Biochemist: The target is a CASTOR ACT domain-containing protein from Dermatophilaceae.

Its sequence: MTMTHDRIPTAAGRPGWALRLHHADLVFARLAAGSDVPDWAKGARPLSTVAWNEGETSVLAPADVVPHDVDRFGPWRAFEVEGHVDFLLTGVLHGILSPLAAAQIAVTTVSTYRTDWILVPTDHVDQAVNVWRYQGYVVTTDATDGADGSAATTEGGRA

The starting minibinder: GLRIVDYYEDNGTLVRLIYNENGRLIRAYYLEPISEDVFDLFIHVLNPETGRFEQDIYRLYRHR

Folding the sequences together gives this model.
Amino acid sequence: MTMTHDRIPTAAGRPGWALRLHHADLVFARLAAGSDVPDWAKGARPLSTVAWNEGETSVLAPADVVPHDVDRFGPWRAFEVEGHVDFLLTGVLHGILSPLAAAQIAVTTVSTYRTDWILVPTDHVDQAVNVWRYQGYVVTTDATDGADGSAATTEGGRA
Amino acid sequence: GLRIVDYYEDNGTLVRLIYNENGRLIRAYYLEPISEDVFDLFIHVLNPETGRFEQDIYRLYRHR
């Protein structure tokens, strides 16, 4: 058996950020304008947000915590931008989003103090991962987030 | 020491992730089957000065 290879050229100055895929399906829940923060969203992992405007109170949360009688939109899977410390750098979010737009994958984003979260429709996650990996992004799944149990962890090098 | 995580994705891609003692990802490898005898190998190495991963991609051909 013989192996040969070609190097696939990669762009100089490529983006290089890591994106962490979280396992949970998230949904946007629609509540009446002026609603209080629902108890079911508080502390929900991996992410929950509440936004108020004149027309609604909008809650992003894991689908499994949202009451069944609440209007919802989704599901989405969340990619957390890791290693990002300076949002004043121009073009970072554009670099992350534009390859998905070119692949006609609809996305939305949520920003927190520390980083951006990219929401991808659950049925387009595999395509998004593939697109991003060819663009130079690392896409990972945290084994501690309840991965499907097929992941193996090996302790590497010591002293 | 380093922490190494190995797993397969549902599409058959083999993943290896390498974390340093502080829990920071420093290397990532993906071996993606394209066809029976063709694979794409992704190699990512963290540049600690920029905080960005530097990537190489190799298309591997198996000859039987």

Structural biologist: The structures and binding changes all reflect a model's predictions for each variant's interface, not measurements.

Biochemist: What happens to binding of the target when the binder carries R59N?

Structural biologist: Predicted binding deteriorates sharply, so the starting design remains the parent, the best design so far. Binder Arg59, in strand 5, makes a backbone hydrogen bond with target Asp6 and rests against target Ile8. With asparagine, the model cannot place the binder reliably. Asparagine could offer the same backbone bond, so I suspect the long side chain is what matters.

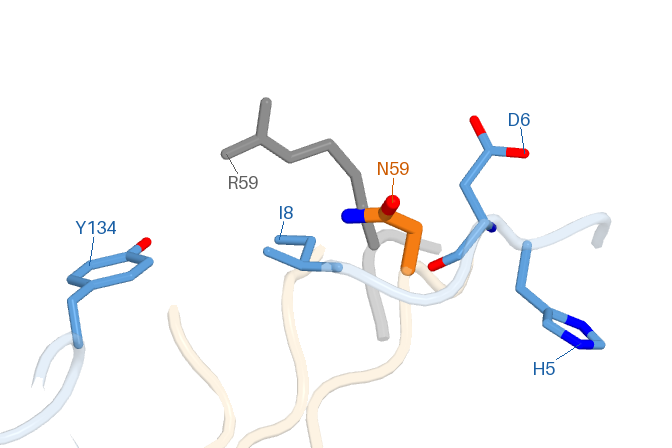
R59N laid onto the parent's pose, with the old side chain gray, the new one orange, and target His5, Asp6, Ile8 and Tyr134 blue. Throughout, dashed lines are the polar contacts of just the one model drawn; the text counts only contacts that most of the models share.

Biochemist: How does Y58R affect recognition of the target?

Structural biologist: Recognition is predicted to suffer badly, and the edit is dropped. Binder Tyr58, also in strand 5, lies against target His5 and Arg7, whereas the mutant has no dependable docking arrangement. Putting a positive charge beside that arginine plausibly causes repulsion.

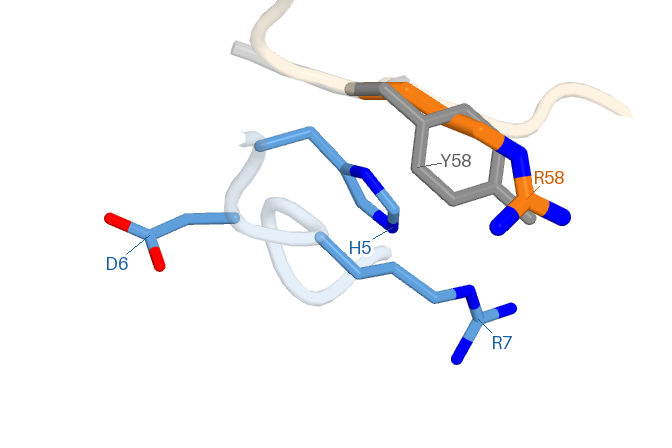
Y58R laid onto the parent's pose, with target His5, Asp6 and Arg7.

Biochemist: Is binding better after N11S, or not?

Structural biologist: Better, yes, in the prediction, and this mutant becomes the parent. Neither asparagine nor serine at this loop position contacts the target consistently, and binder Ile4 loses its packing against target Thr154. The contacts don't explain the gain.

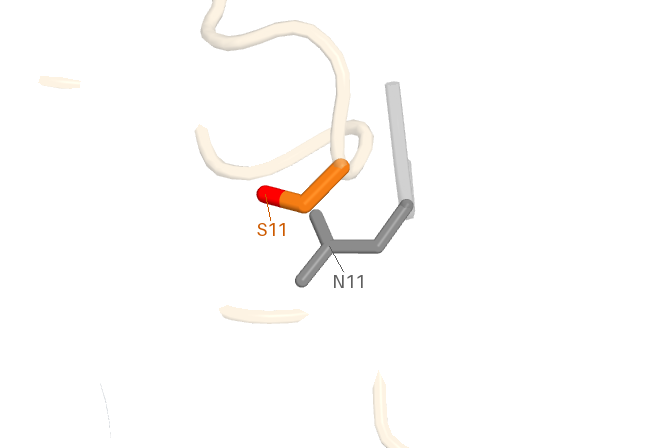
N11S, with no target residue near enough to be drawn.

Biochemist: What does E32N do to binding?

Structural biologist: Predicted binding stays level, so the parent is kept. Binder Glu32, in strand 3, hydrogen-bonds to Asn130 and Tyr134 on a target helix, which the shorter asparagine only grazes. Binder Gln55 gains a hydrogen bond to target Arg14, while binder Asp6 and Tyr7 lose contact with target Ala152 and Ala151. Either the changes offset each other or the glutamate's bonds add little.

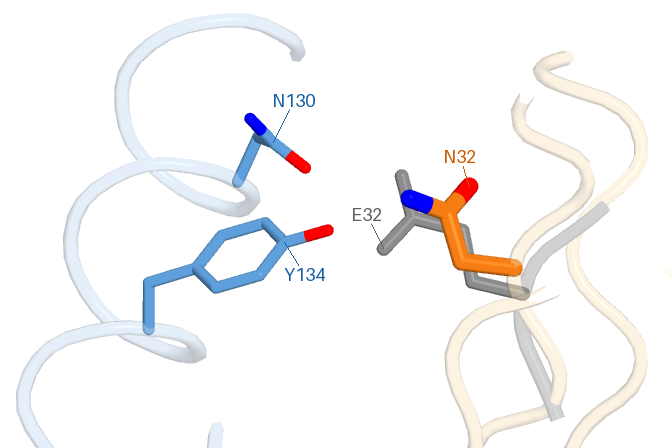
E32N beside target Asn130 and Tyr134.

Biochemist: Can you help me understand the effect of L60T on recognition?

Structural biologist: Modelled recognition suffers greatly, and leucine stays. In strand 5, binder Leu60 nestles against target Met3 and His5. The mutant's placement is too uncertain to read contacts from, but the smaller, more polar threonine probably covers that patch poorly.

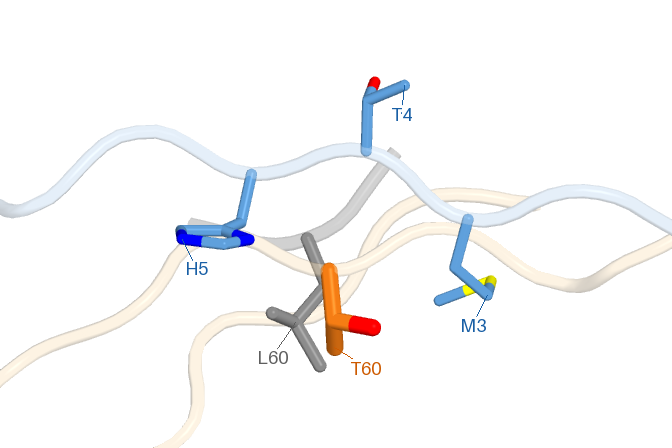
L60T laid onto the parent's pose, with target Met3, Thr4 and His5.

Biochemist: Does Y8F make binding better?

Structural biologist: No, it is predicted to be worse and is set aside. Binder Tyr8, in strand 1, only brushes target Asp148. Phenylalanine, lacking the hydroxyl, makes no lasting contact, though binder Tyr7 gains packing against target Asp142. Such marginal changes don't account for the decline.

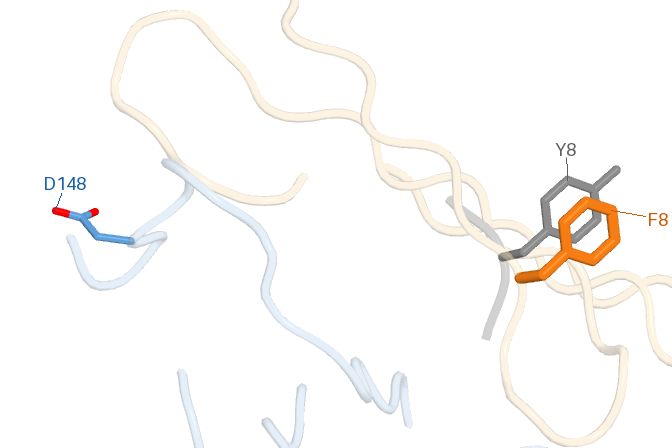
Y8F near target Asp148.

Biochemist: What happens when the binder carries both E32Q and Q55A?

Structural biologist: Binding is expected to improve, and both edits join Ser11 in the parent. Binder Gln32, now neutral, keeps the hydrogen bond to target Asn130 but loses the one to Tyr134. In strand 5, binder Ala55 gives up glutamine's bond to the backbone of target Arg133 while still sitting against Gly136. Polar groups pay a price for shedding water, so those bonds may have been worth little. Neither edit can be credited alone.

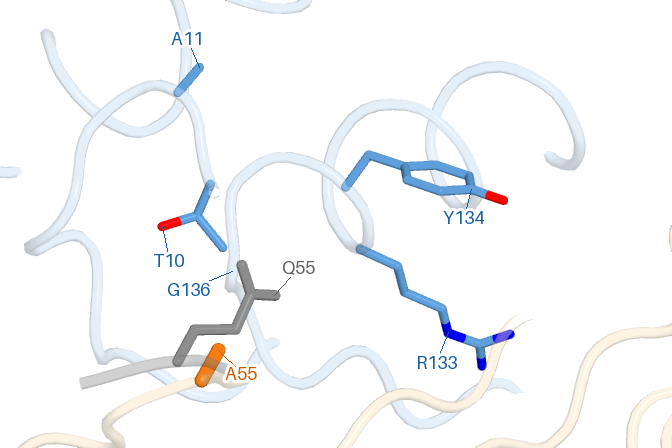
Q55A among target Thr10, Ala11, Arg133, Tyr134 and Gly136.

Biochemist: How do S11N and A55Q together affect recognition?

Structural biologist: Predicted recognition suffers, so the parent keeps Ser11 and Ala55. Binder residue 11 has no consistent target contact either way. Binder Gln55 still touches target Gly136 and recovers its bond to the Arg133 backbone. Restoring a hydrogen bond therefore guarantees nothing, although this pair doesn't show how much each reversal costs.

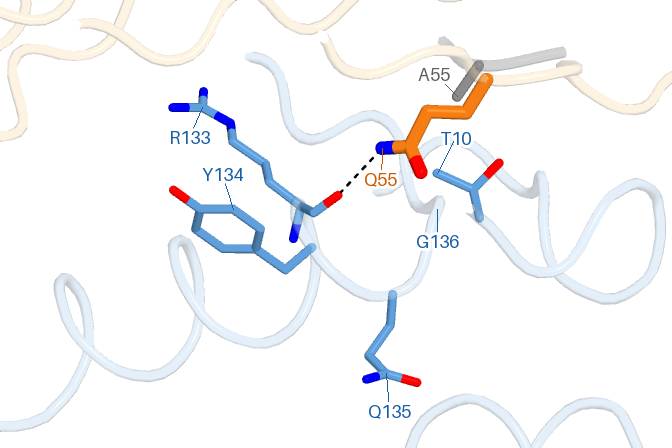
A55Q among target Thr10, Arg133, Tyr134, Gln135 and Gly136.

Biochemist: Is binding better after V5M?

Structural biologist: Not better; it is predicted to be about the same, and valine stays. Binder Val5, in strand 1, skims target Ala152. The longer methionine also reaches target Thr153, but just as lightly, so it seems to find no pocket to fill.

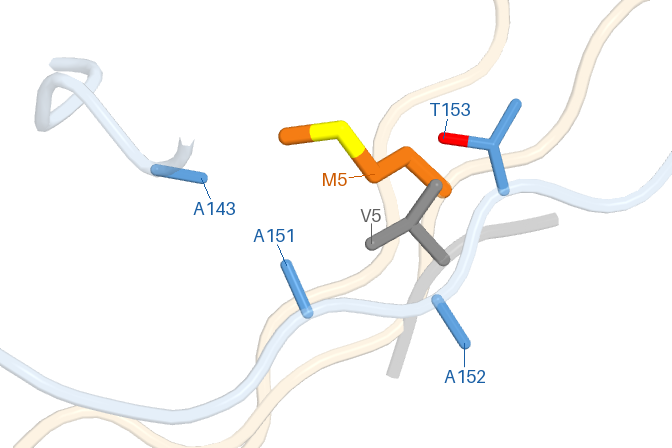
V5M near target Ala143, Ala151, Ala152 and Thr153.

Biochemist: What becomes of binding with F53H?

Structural biologist: It deteriorates in the model, and the parent stands. Binder Phe53, in strand 5, covers target Gly16, Ala18 and Val138. Histidine keeps the backbone hydrogen bond to Gly16 and most of that packing, but loses Ala18. Elsewhere, binder Ala28 leaves target Val138 and binder Tyr7 meets target Thr141. This nonpolar patch probably prefers the larger, greasier ring.

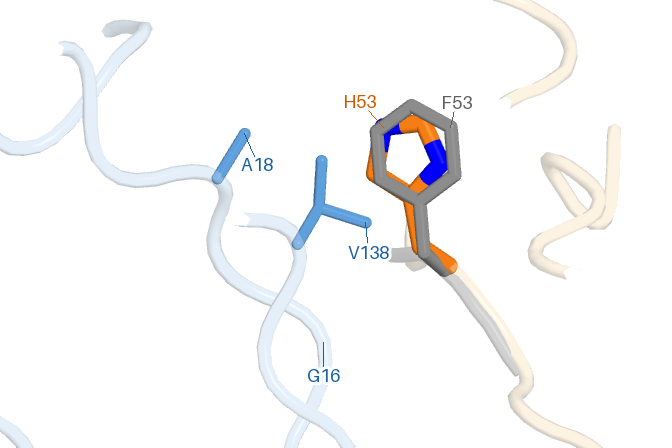
F53H beside target Gly16, Ala18 and Val138.

Biochemist: I wonder what Y58L does to recognition.

Structural biologist: Computed recognition looks essentially the same, so tyrosine is retained. Leucine lies against target His5 and Arg7 as tyrosine does, although binder His63 loses its packing with target Thr2. Taken with Y58R, this suggests the position needs uncharged bulk but can do without an aromatic ring.

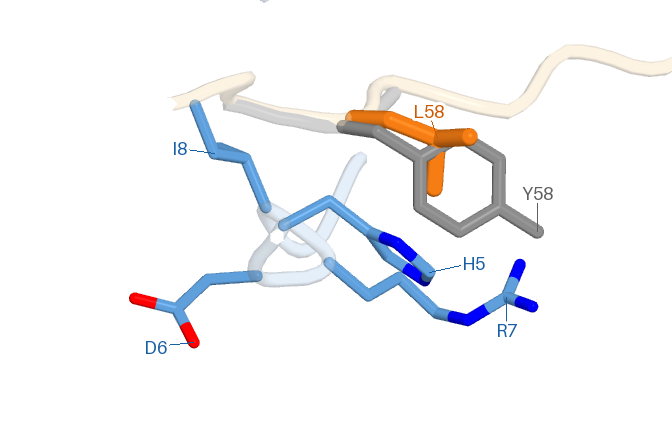
Y58L alongside target His5, Asp6, Arg7 and Ile8.

Biochemist: Is binding better with D40L, or not?

Structural biologist: It is predicted to be far worse, and the edit is discarded. Binder Asp40, in strand 4, both touches and hydrogen-bonds to target Tyr134; leucine can only touch it. Binder Ala28 and Ala55 also lose packing, and Phe53 loses its backbone bond to target Gly16. New contacts from binder Tyr7 and Glu9 to target Thr141, and from binder Arg52 to target Arg14, don't compensate. The aspartate's bond may help seat the whole sheet.

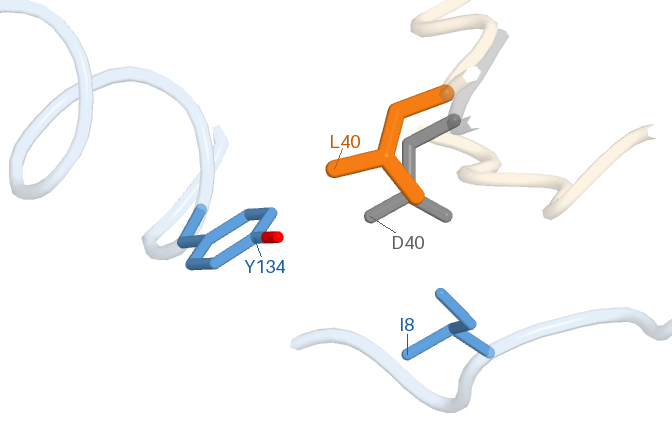
D40L with target Ile8 and Tyr134.

Biochemist: What happens to binding with R52W?

Structural biologist: It is expected to stay level, and the parent is unchanged. Binder Arg52, in strand 5, leans on target Gly16, while tryptophan spreads over target Pro15, Trp17 and Leu89 instead. That looks a good hydrophobic match, and the contacts don't reveal why it brings no gain.

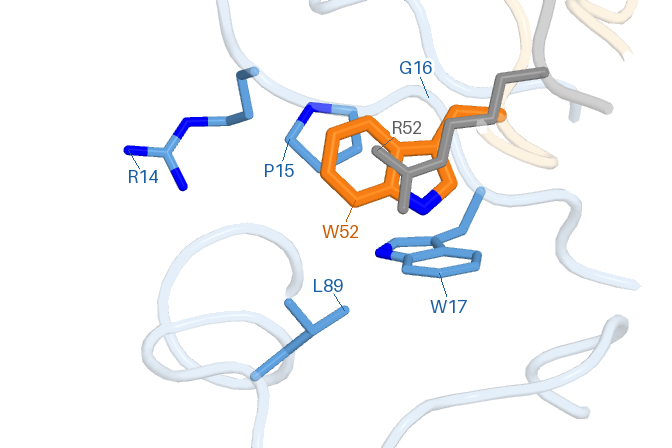
R52W with target Arg14, Pro15, Gly16, Trp17 and Leu89.

Biochemist: How well does the binder recognise the target after Y30F?

Structural biologist: Predicted recognition improves, making this mutant the parent. Binder Tyr30, in strand 3, rests on target Arg133 and hydrogen-bonds to the backbone of Val139. Phenylalanine forfeits that bond but contacts target Val138 and Val139 as well as Arg133, while binder Ala28 loses touch with Val138. Removing the hydroxyl may let the ring settle more snugly against the valines.

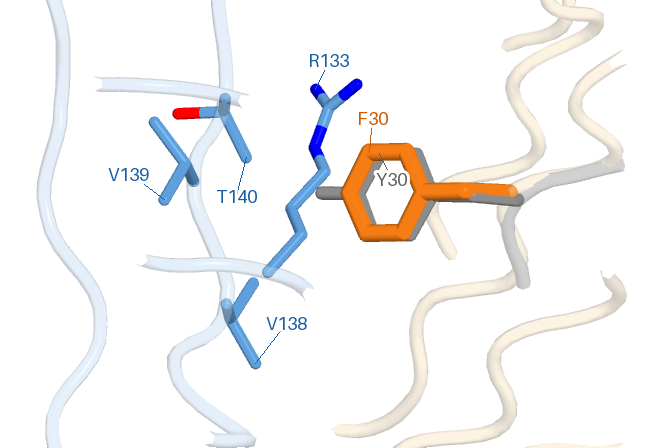
Y30F beside target Arg133, Val138, Val139 and Thr140.

Biochemist: Does H44I give better binding?

Structural biologist: No, modelled binding is worse, so histidine stays. Binder His44, in strand 4, spans target Gly136 and Val138, but isoleucine reaches only Val138. Binder Phe30 comes away from the target valines. Binder Phe53 also switches its backbone bond from target Gly16 to Arg14, with binder Gly51 taking over Gly16. A branched side chain may fit less well than a flat ring here, displacing its neighbours.

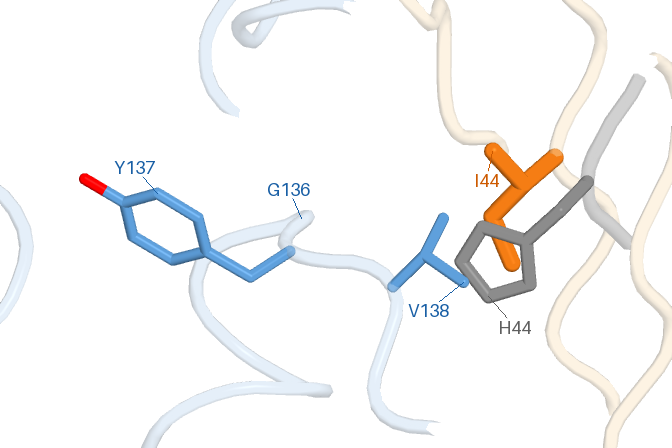
H44I beside target Gly136, Tyr137 and Val138.

Biochemist: How does binding respond to F42L?

Structural biologist: It is predicted to deteriorate, and the edit is left out. Binder Phe42, in strand 4, lies against target Arg133 and Tyr134, and so does leucine. Binder Gln32 gains a hydrogen bond to that tyrosine, but binder Phe30 and Ala55 lose their packing with target Val139 and Gly136. The broad ring may support the surrounding fit better.

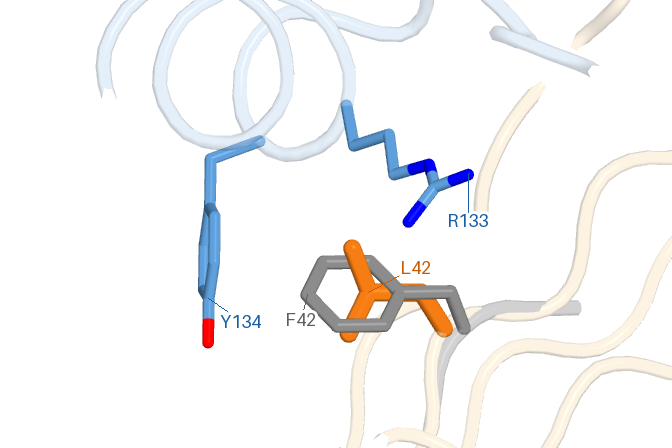
F42L with target Arg133 and Tyr134.

Biochemist: What is the effect of E9Q on recognition?

Structural biologist: Recognition suffers in the prediction, so glutamate remains. Binder Glu9, in strand 1, forms a salt bridge with target Arg133 and both touches and hydrogen-bonds to Thr141. Glutamine makes only a hydrogen bond to Arg133. Farther off, binder Arg52 meets target Arg14, while binder Phe53 leaves target Ala18 and trades its backbone bond with Gly16 for packing. Since glutamate and glutamine are similar in size, the charge probably matters.

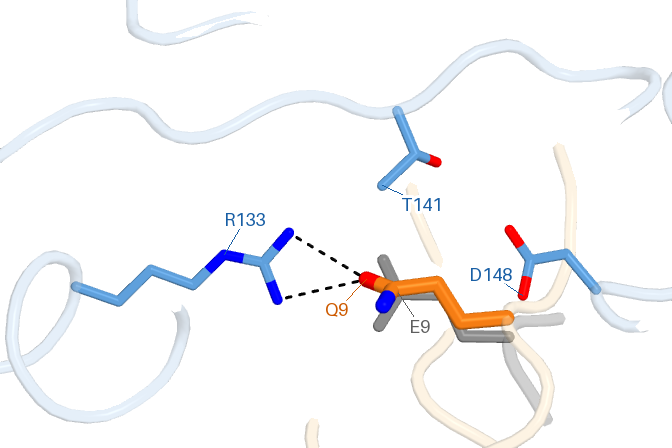
E9Q with target Arg133, Thr141 and Asp148.

Biochemist: Which design is best overall?

Structural biologist: The one carrying N11S, Y30F, E32Q and Q55A. Its interface is modelled with confidence, and its predicted binding is far better than the starting design's.

Its sequence: GLRIVDYYEDSGTLVRLIYNENGRLIRAYFLQPISEDVFDLFIHVLNPETGRFEADIYRLYRHR

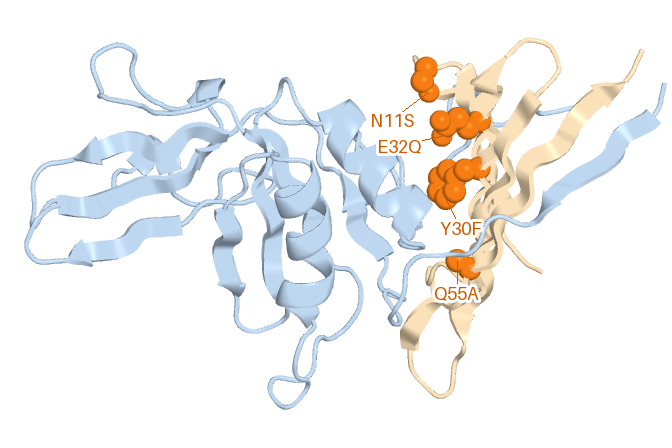
The whole final complex, with the target pale blue, the binder pale orange, and side chains that differ from the start as orange spheres.

Biochemist: So what does this target want from a binder?

Structural biologist: The predictions favor a strand that pairs with the target's N-terminal stretch, through backbone bonds from binder Ile57, Arg59, Tyr61 and His63 to target Ile8, Asp6, Thr4 and Thr2. Along that binder strand, they favor uncharged bulk at 58, either tyrosine or leucine, the long arginine at 59 and a hydrophobic leucine at 60.

Around the target's helix and neighbouring strands, they favor rings: binder Phe30 against target Arg133, Val138 and Val139, binder Phe42 against target Arg133 and Tyr134, binder His44 over target Gly136 and Val138, and binder Phe53 over target Ala18 and Val138. They also favor specific acidic partners, binder Glu9 for target Arg133 and binder Asp40 for target Tyr134. Binder Gln32 and Ala55 are favored as a pair, and Ser11 for reasons the contacts leave open.

The changes to avoid in the binder, by these predictions, are arginine at 58, short polar replacements at 59 or 60, histidine at 53, aliphatic side chains for the rings at 42 or 44, and removal of the acids at 9 or 40 or the hydroxyl at 8.